# Tuning a minibinder against a Roadblock/LAMTOR2 domain

The binder covers a patch of β-sheet and a neighbouring helix on its target, a Roadblock/LAMTOR2 domain-containing protein from Burkholderiaceae. The sheet offers a hydrophobic surface flanked by arginines, while the helix presents glutamates.

Target sequence: MTTDSSFANSPQDEVRGSLLTLSKYLERSLDVGKSVVMMRRDREVFSVYVGDPAAEEEDLKSLGTITATEANEILELTQVGVNRMTVGGQTYRFFRSFTNIADVGAVIFAPA

Starting binder, 74 residues: SNKLVLELNLESSPAKAYERVKAAIEEIIKEEGSDIFVDYLDRSKRVVLWAKPEEREVLEKIRRRFEEIVEEEQ

Predicted structure:
């Protein structure tokens, strides 16, 4: 069977990378019954956490950082409200919202 | 103090409207000297703006300009 990724630099390859990244974060949040929290840090960098969106930032578990480019890709591929995302044969259902934590705005991905 | 997030959706608008909104956002931010971060989601024609509460008036100005441009490009 011919795959959709016959072109090495296709948009599908970039989409898969960003969806895989989000799926890994969602799996971490599902393991502990919490949410993924994504915060813009500066022009180039977003920080990603797992935890309760109502918690203080120091109480969230850091999952590291991603570039603004990858964060923008995740935002491109998701919508405010209910989302269904299929990557690697797995379907993830989550609610995307916005909040703030310690005077920093955040995007929340809450598994459904 | 809460941080403000605004998402503008131009998915149903002409590409010209999207480009006008992007230009207007940059113009307003520069004019006001505001510390606002902007994520331009070009493929879905959406814009996400991140601002501190003291920038609320600037975000409202951006929203009004967005509404004007969308109206003009109908």
């Amino acid at each position: 069977m011919t795959t959709d990724s016959s072109f090495a630099n296709s948009p599908q390859d970039e989409v898969r990378g960003s969806l895989l990244t989000l799926s890994k974060y969602l799996e971490r949040s599902l393991d502990v019954g919490k949410s993924v929290v994504m915060m813009r840090r500066d022009r180039e960098v977003f920080s990603v956490y797992v935890g309760d969106p109502a918690a203080e930032e120091e109480d969230l578990k850091s999952l590291g950082t991603i570039t603004a480019t990858e964060a923008n890709e995740i935002l491109e591929l998701t919508q405010v409200g209910v989302n269904r995302m299929t990557v690697g044969g797995q379907t993830y259902r989550f609610f995307r919202s916005f909040t703030n934590i310690a005077d920093v705005g955040a995007v929340i991905f809450a598994p459904a | 103090s809460n941080k403000l997030v605004l998402e503008l959706n131009l998915e149903s608008s002409p590409a010209k409207a999207y480009e006008r909104v992007k230009a207007a956002i940059e113009e307003i931010i520069k004019e006001e000297g505001s510390d606002i971060f902007v994520d331009y989601l070009d493929r879905s024609k959406r814009v996400v703006l991140w601002a501190k509460p003291e920038e609320r008036e600037v975000l409202e100005k951006i929203r009004r300009r967005f509404e004007e441009i969308v109206e003009e490009e109908q």

At the start, binder Trp50 and Val5 rest on the sheet, and binder Asp39 and Glu7 pair with target Arg40 and Arg96, respectively. Binder Leu41 and the loop after it meet the helix around target Glu76.

All structures here are predicted, and the binding outcomes are computed from them rather than measured. Each mutant is made from, and compared with, the working design, meaning the best sequence so far. Edits are always to the binder.

## 1. Asp39 to Ile

The predicted affinity with Asp39 to Ile falls far below that of the starting design. Asp39, on the binder's second strand, forms a salt bridge with target Arg40 and lies against target Asn72. Isoleucine has no charge to offer the arginine, which may be why the mutant cannot be placed reliably on the target.

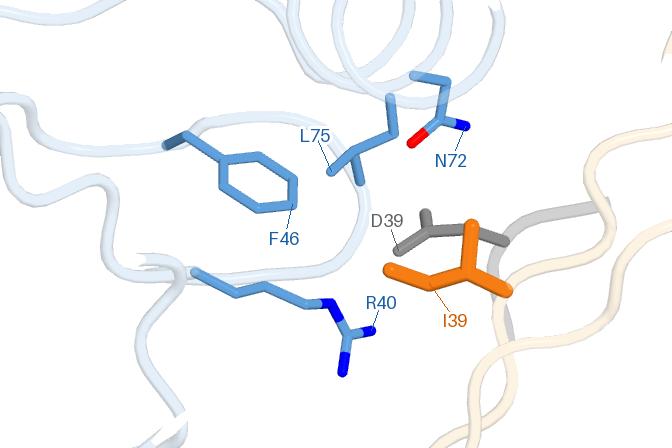
Asp39 to Ile, with the old side chain gray, the new one orange, and target Arg40, Phe46, Asn72 and Leu75 blue. Only one of the repeated predictions is pictured each time, with dashes for its possible hydrogen bonds; some don't hold up in repeat predictions, and the text doesn't count them.

## 2. Phe37 to Asp and Asp39 to Trp

Carrying Phe37 to Asp and Asp39 to Trp, the binder is expected to attach far less firmly. Phe37 had rested against target Arg40, Asp42 and Arg43. No convincing complex emerges. Trading the Asp39 salt bridge for a bulky ring is a plausible cause, although either edit could contribute.

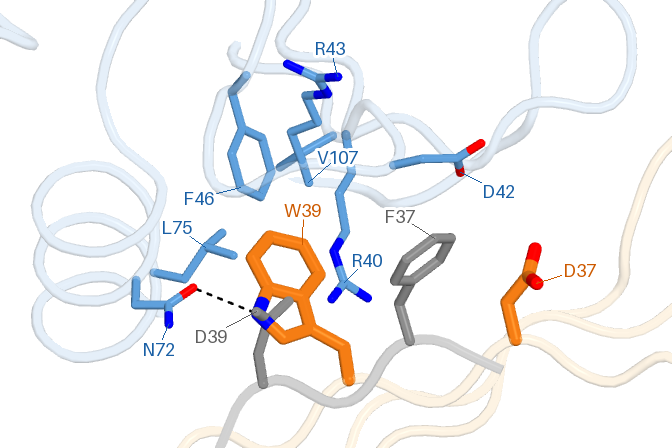
Phe37 to Asp and Asp39 to Trp near target Arg40, Asp42, Arg43 and Asn72.

## 3. Lys16 to Arg

There is reason to expect that Lys16 to Arg makes binding stronger. Neither side chain, on the binder's first helix, keeps contact with the target. Elsewhere, binder Arg43 gains a salt bridge to target Glu76, while binder Ser44 loses its side-chain hydrogen bond to that residue. The contacts do not explain how this distant edit helps. Arg16 enters the working design.

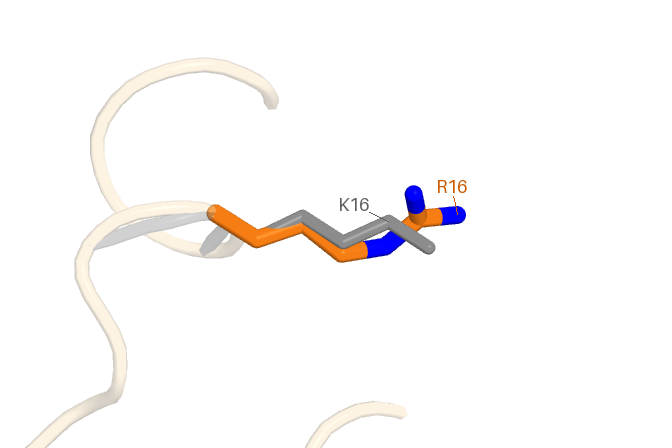
Lys16 to Arg, with the old binder overlaid on the new pose and no target residue near enough to draw.

## 4. Arg43 to Tyr, Ser44 to Lys and Trp50 to Asp

With Arg43 to Tyr, Ser44 to Lys and Trp50 to Asp, computed affinity trails far behind that of the working design. Binder Arg43 had paired with target Glu73 and Glu76, and the Ser44 backbone had bonded to the latter. Trp50, on the third strand, had covered target Arg40, Phe46 and Gly105 through Val107. Both helix and sheet contacts are put at risk, and the mutant's position is uncertain.

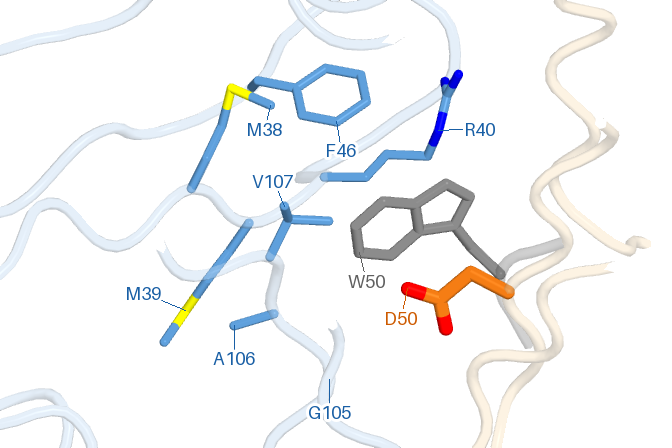
Trp50 to Asp, overlaid on the earlier pose, by target Arg40, Phe46 and Gly105 through Val107.

## 5. Trp50 to His

With Trp50 to His alone, the binder is predicted to hold on far more weakly. It finds no dependable placement. Histidine is aromatic, but smaller and more polar than tryptophan, so it probably cannot cover the hydrophobic surface around target Phe46 and Val107.

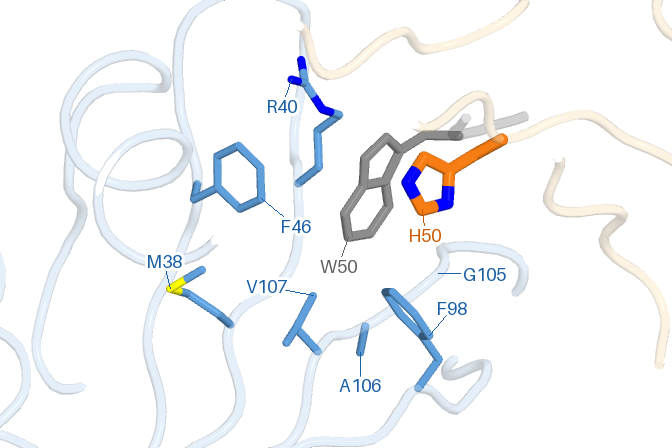
Trp50 to His among target Arg40, Phe46, Gly105 and Val107.

## 6. Ser1 to Glu

Ser1 to Glu is expected to weaken binding. The serine at the binder's tip only grazes target Arg41, and the glutamate brushes target Ala102 instead. Such faint contacts do not explain the loss.

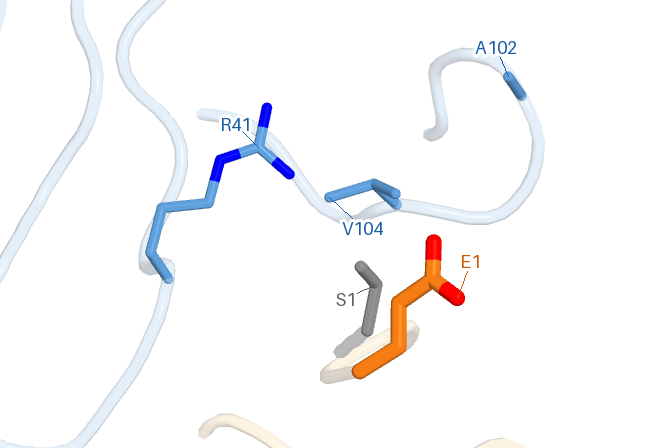
Ser1 to Glu with target Arg41, Ala102 and Val104.

## 7. Leu41 to Gln

The modelled affinity conferred by Leu41 to Gln is far below that of the working design. Leu41, on the second strand, nestles against target Asn72 and Leu75. Glutamine brings a polar amide to what appears to be a hydrophobic contact with the helix, and no clear bound arrangement results.

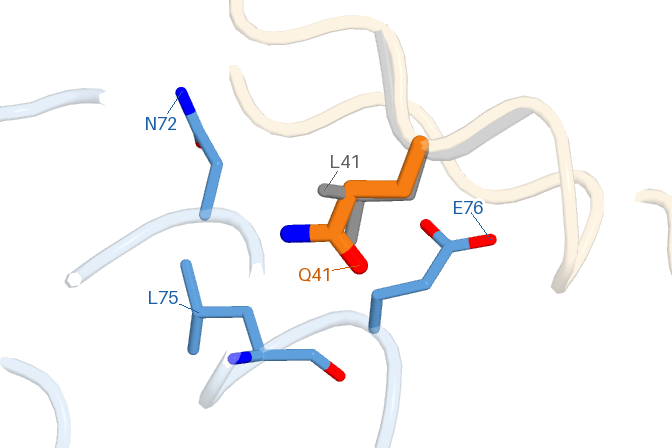
Leu41 to Gln, overlaid on the earlier pose, beside target Asn72, Leu75 and Glu76.

## 8. Ser44 to His

Carrying Ser44 to His, the binder is predicted to attach much less firmly. Ser44 bonds to target Glu76 through its backbone, which histidine could also do in principle, yet the complex becomes uncertain. Perhaps this loop has too little room for a ring.

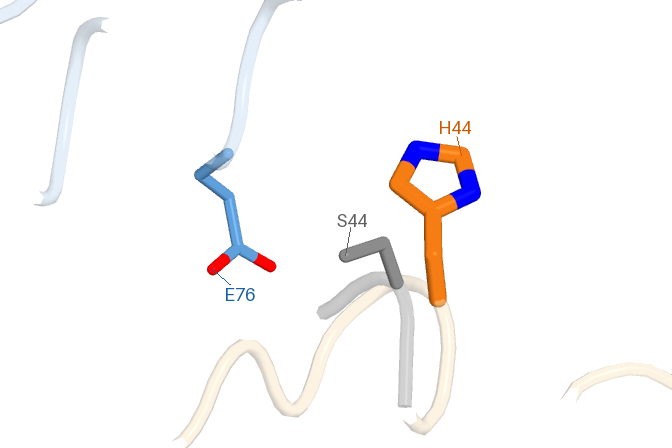
Ser44 to His next to target Glu76.

## 9. Leu4 to Arg and Leu41 to Asn

There is reason to expect much weaker binding from Leu4 to Arg with Leu41 to Asn. Leu4 had only skimmed target Ile101 and Ala102, whereas Leu41 had leaned on the target helix. The mutant has no trustworthy placement. A polar residue at position 41 is again suspect, though Arg4 may share the blame.

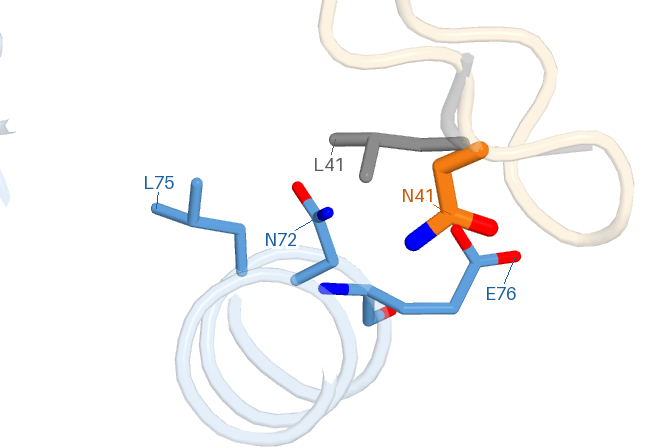
Leu41 to Asn, overlaid on the earlier pose, by target Asn72, Leu75 and Glu76.

## 10. Lys3 to Thr, Asp39 to Leu and Arg43 to Met

Predicted affinity with Lys3 to Thr, Asp39 to Leu and Arg43 to Met lags far behind that of the working design. Lys3 had touched target Asp103, and the other two had made salt bridges to target Arg40, Glu73 and Glu76. Neutral replacements cannot keep those pairings, and the binding geometry is unresolved. This fits a need for Asp39 without isolating it.

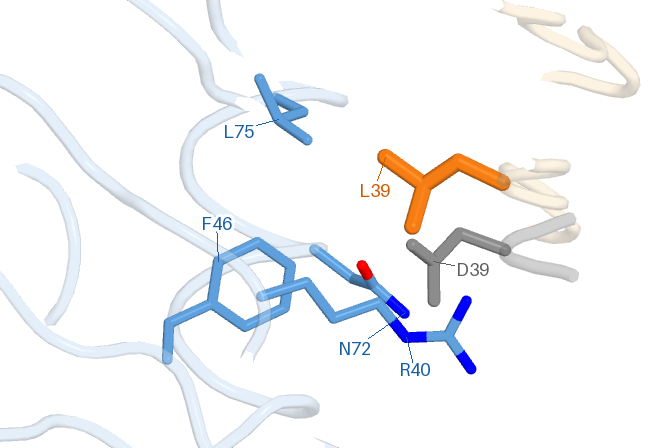
Asp39 to Leu near target Arg40, Phe46, Asn72 and Leu75.

## 11. Glu7 to Gln, Leu41 to Thr and Arg43 to Leu

Given Glu7 to Gln, Leu41 to Thr and Arg43 to Leu, the binder is expected to grip far less tightly. The edits remove the charges that paired with target Arg96, Glu73 and Glu76, and shorten the side chain facing target Leu75. Any of these might explain why the mutant lacks a well-defined position.

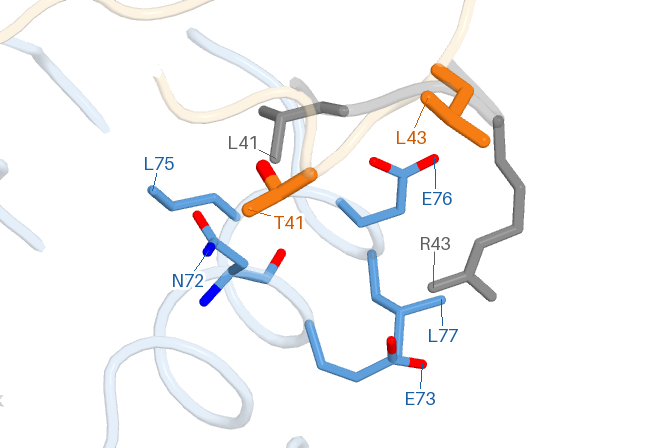
Leu41 to Thr and Arg43 to Leu, overlaid on the earlier pose, along target Asn72, Glu73, Leu75 and Glu76.

## 12. Lys3 to Tyr, Val5 to His and Trp50 to Asp

Lys3 to Tyr, Val5 to His and Trp50 to Asp are predicted to weaken binding greatly. Lys3 had met target Asp103, and Val5 target Gly105. No reliable complex appears. Putting a carboxylate on the hydrophobic patch under Trp50 is probably costly, but its effect cannot be separated from the others.

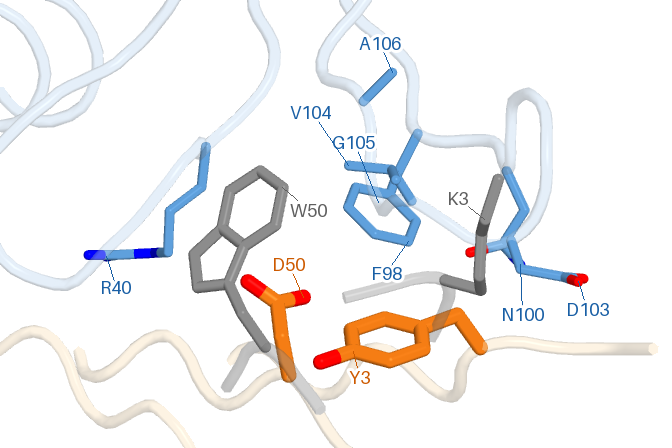
Trp50 to Asp and Lys3 to Tyr with target Arg40, Phe98, Asp103 and Gly105.

## 13. Phe37 to Arg, Arg43 to Lys and Arg56 to Met

The computed affinity conferred by Phe37 to Arg, Arg43 to Lys and Arg56 to Met far exceeds that of the working design. Local contacts do not explain this. Binder Arg37 lies against target Arg40 and near target Arg43, both of like charge. Binder Lys43 keeps the backbone bond to target Glu76 but lacks the earlier salt bridges. Position 56, on the second helix, makes no lasting target contact before or after.

However, the binder shifts. The backbones of its Asn2 and Leu4 now bond to target Asn100, and its Lys3 settles against target Phe98. These additions may account for the gain, though no single edit can be credited. All three are carried forward.

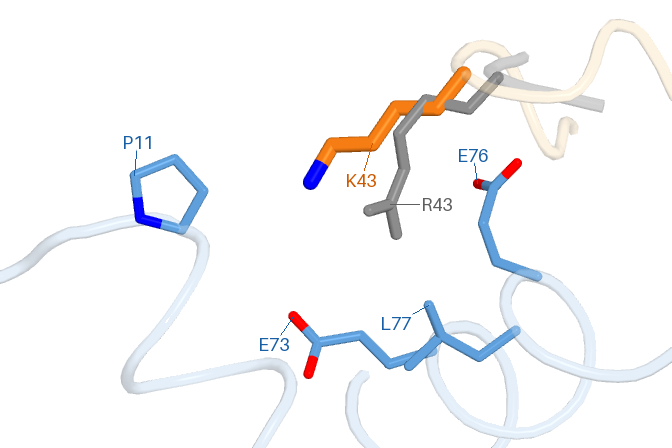
Arg43 to Lys beside target Glu73, Glu76 and Leu77.

## 14. Ile25 to Val and Arg37 to Asn

Carrying Ile25 to Val and Arg37 to Asn, the binder is predicted to attach more firmly. Asn37 still touches target Arg40 but brings no positive charge to the target's arginines, which plausibly relieves repulsion. Neither residue at position 25, in the first helix, steadily contacts the target, though an indirect effect is possible. Both edits join the working design.

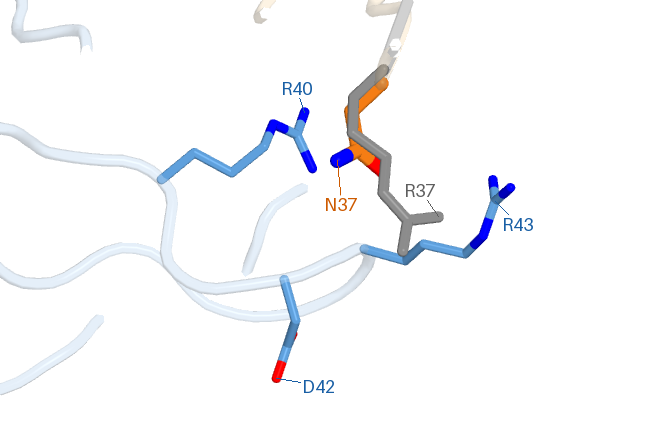
Arg37 to Asn facing target Arg40, Asp42 and Arg43.

## 15. Glu7 to Met and Arg46 to Thr

There is reason to expect that Glu7 to Met with Arg46 to Thr makes binding far weaker. Glu7 had paired with target Arg96, while Arg46 had bonded to the backbone of target Leu75, Glu76 and Thr78 at the helix's end. Methionine lacks the charge and threonine probably lacks the reach, and the mutant cannot be positioned with confidence.

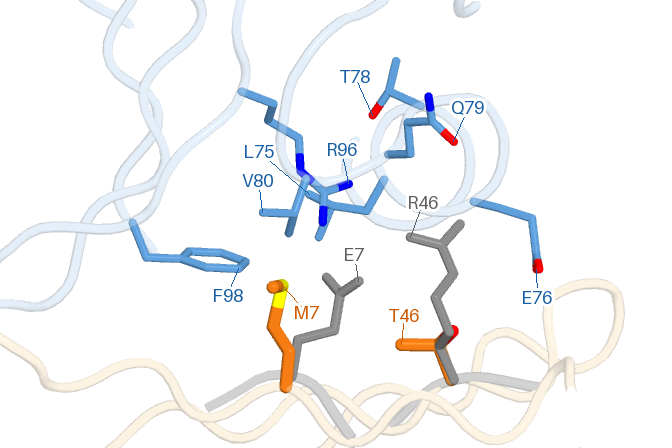
Glu7 to Met and Arg46 to Thr, overlaid on the earlier pose, near target Leu75, Glu76, Thr78 and Arg96.

## 16. Leu4 to Gly

With Leu4 to Gly, predicted affinity falls far short of that of the working design. Once peripheral, Leu4 now lies against target Asn100, Asp103 and Val104. Glycine keeps the backbone bond to Asn100 but loses this packing, and may loosen the loop. A new contact between binder Trp50 and target Ala106 does not compensate.

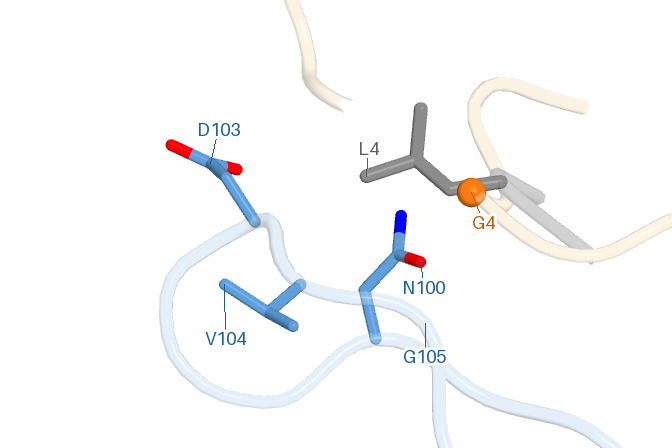
Leu4 to Gly with target Asn100, Asp103, Val104 and Gly105.

## What the target wants from a binder

Mutant 14 is the best design overall, with predicted binding far stronger than at the start. It carries Lys16 to Arg, Ile25 to Val, Phe37 to Asn, Arg43 to Lys and Arg56 to Met.

Final sequence: SNKLVLELNLESSPARAYERVKAAVEEIIKEEGSDINVDYLDKSKRVVLWAKPEEMEVLEKIRRRFEEIVEEEQ

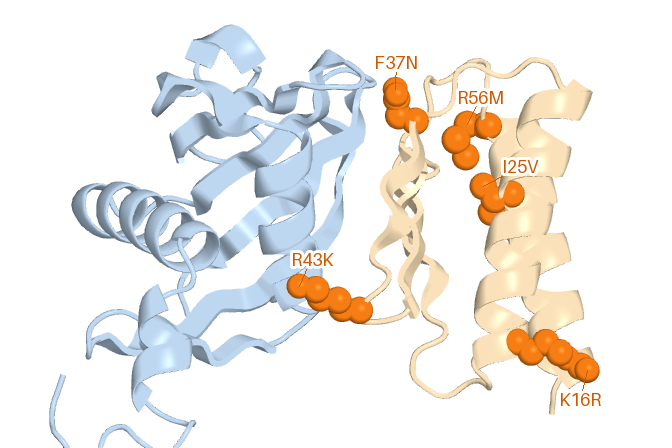
The final complex, with the target pale blue, the binder pale orange, and side chains that differ from the start as orange spheres.

The predictions favor hydrophobic anchors on the binder: a large aromatic at position 50 over target Phe46 and Val107, leucine at 41 against the helix, and leucine at 4 beside target Val104. Around these, they favor aspartate at 39 for target Arg40 and a small serine at 44 by target Glu76.

Combined edits lend more tentative support to glutamate at 7 for target Arg96, arginine at 46 for the helix's end, neutral asparagine at 37, and backbone bonds to target Asn100. At binder position 43, lysine appears sufficient even without salt bridges.

The predictions argue against making the anchors smaller or more polar, replacing Asp39 with a hydrophobic residue, or adding bulk at position 44.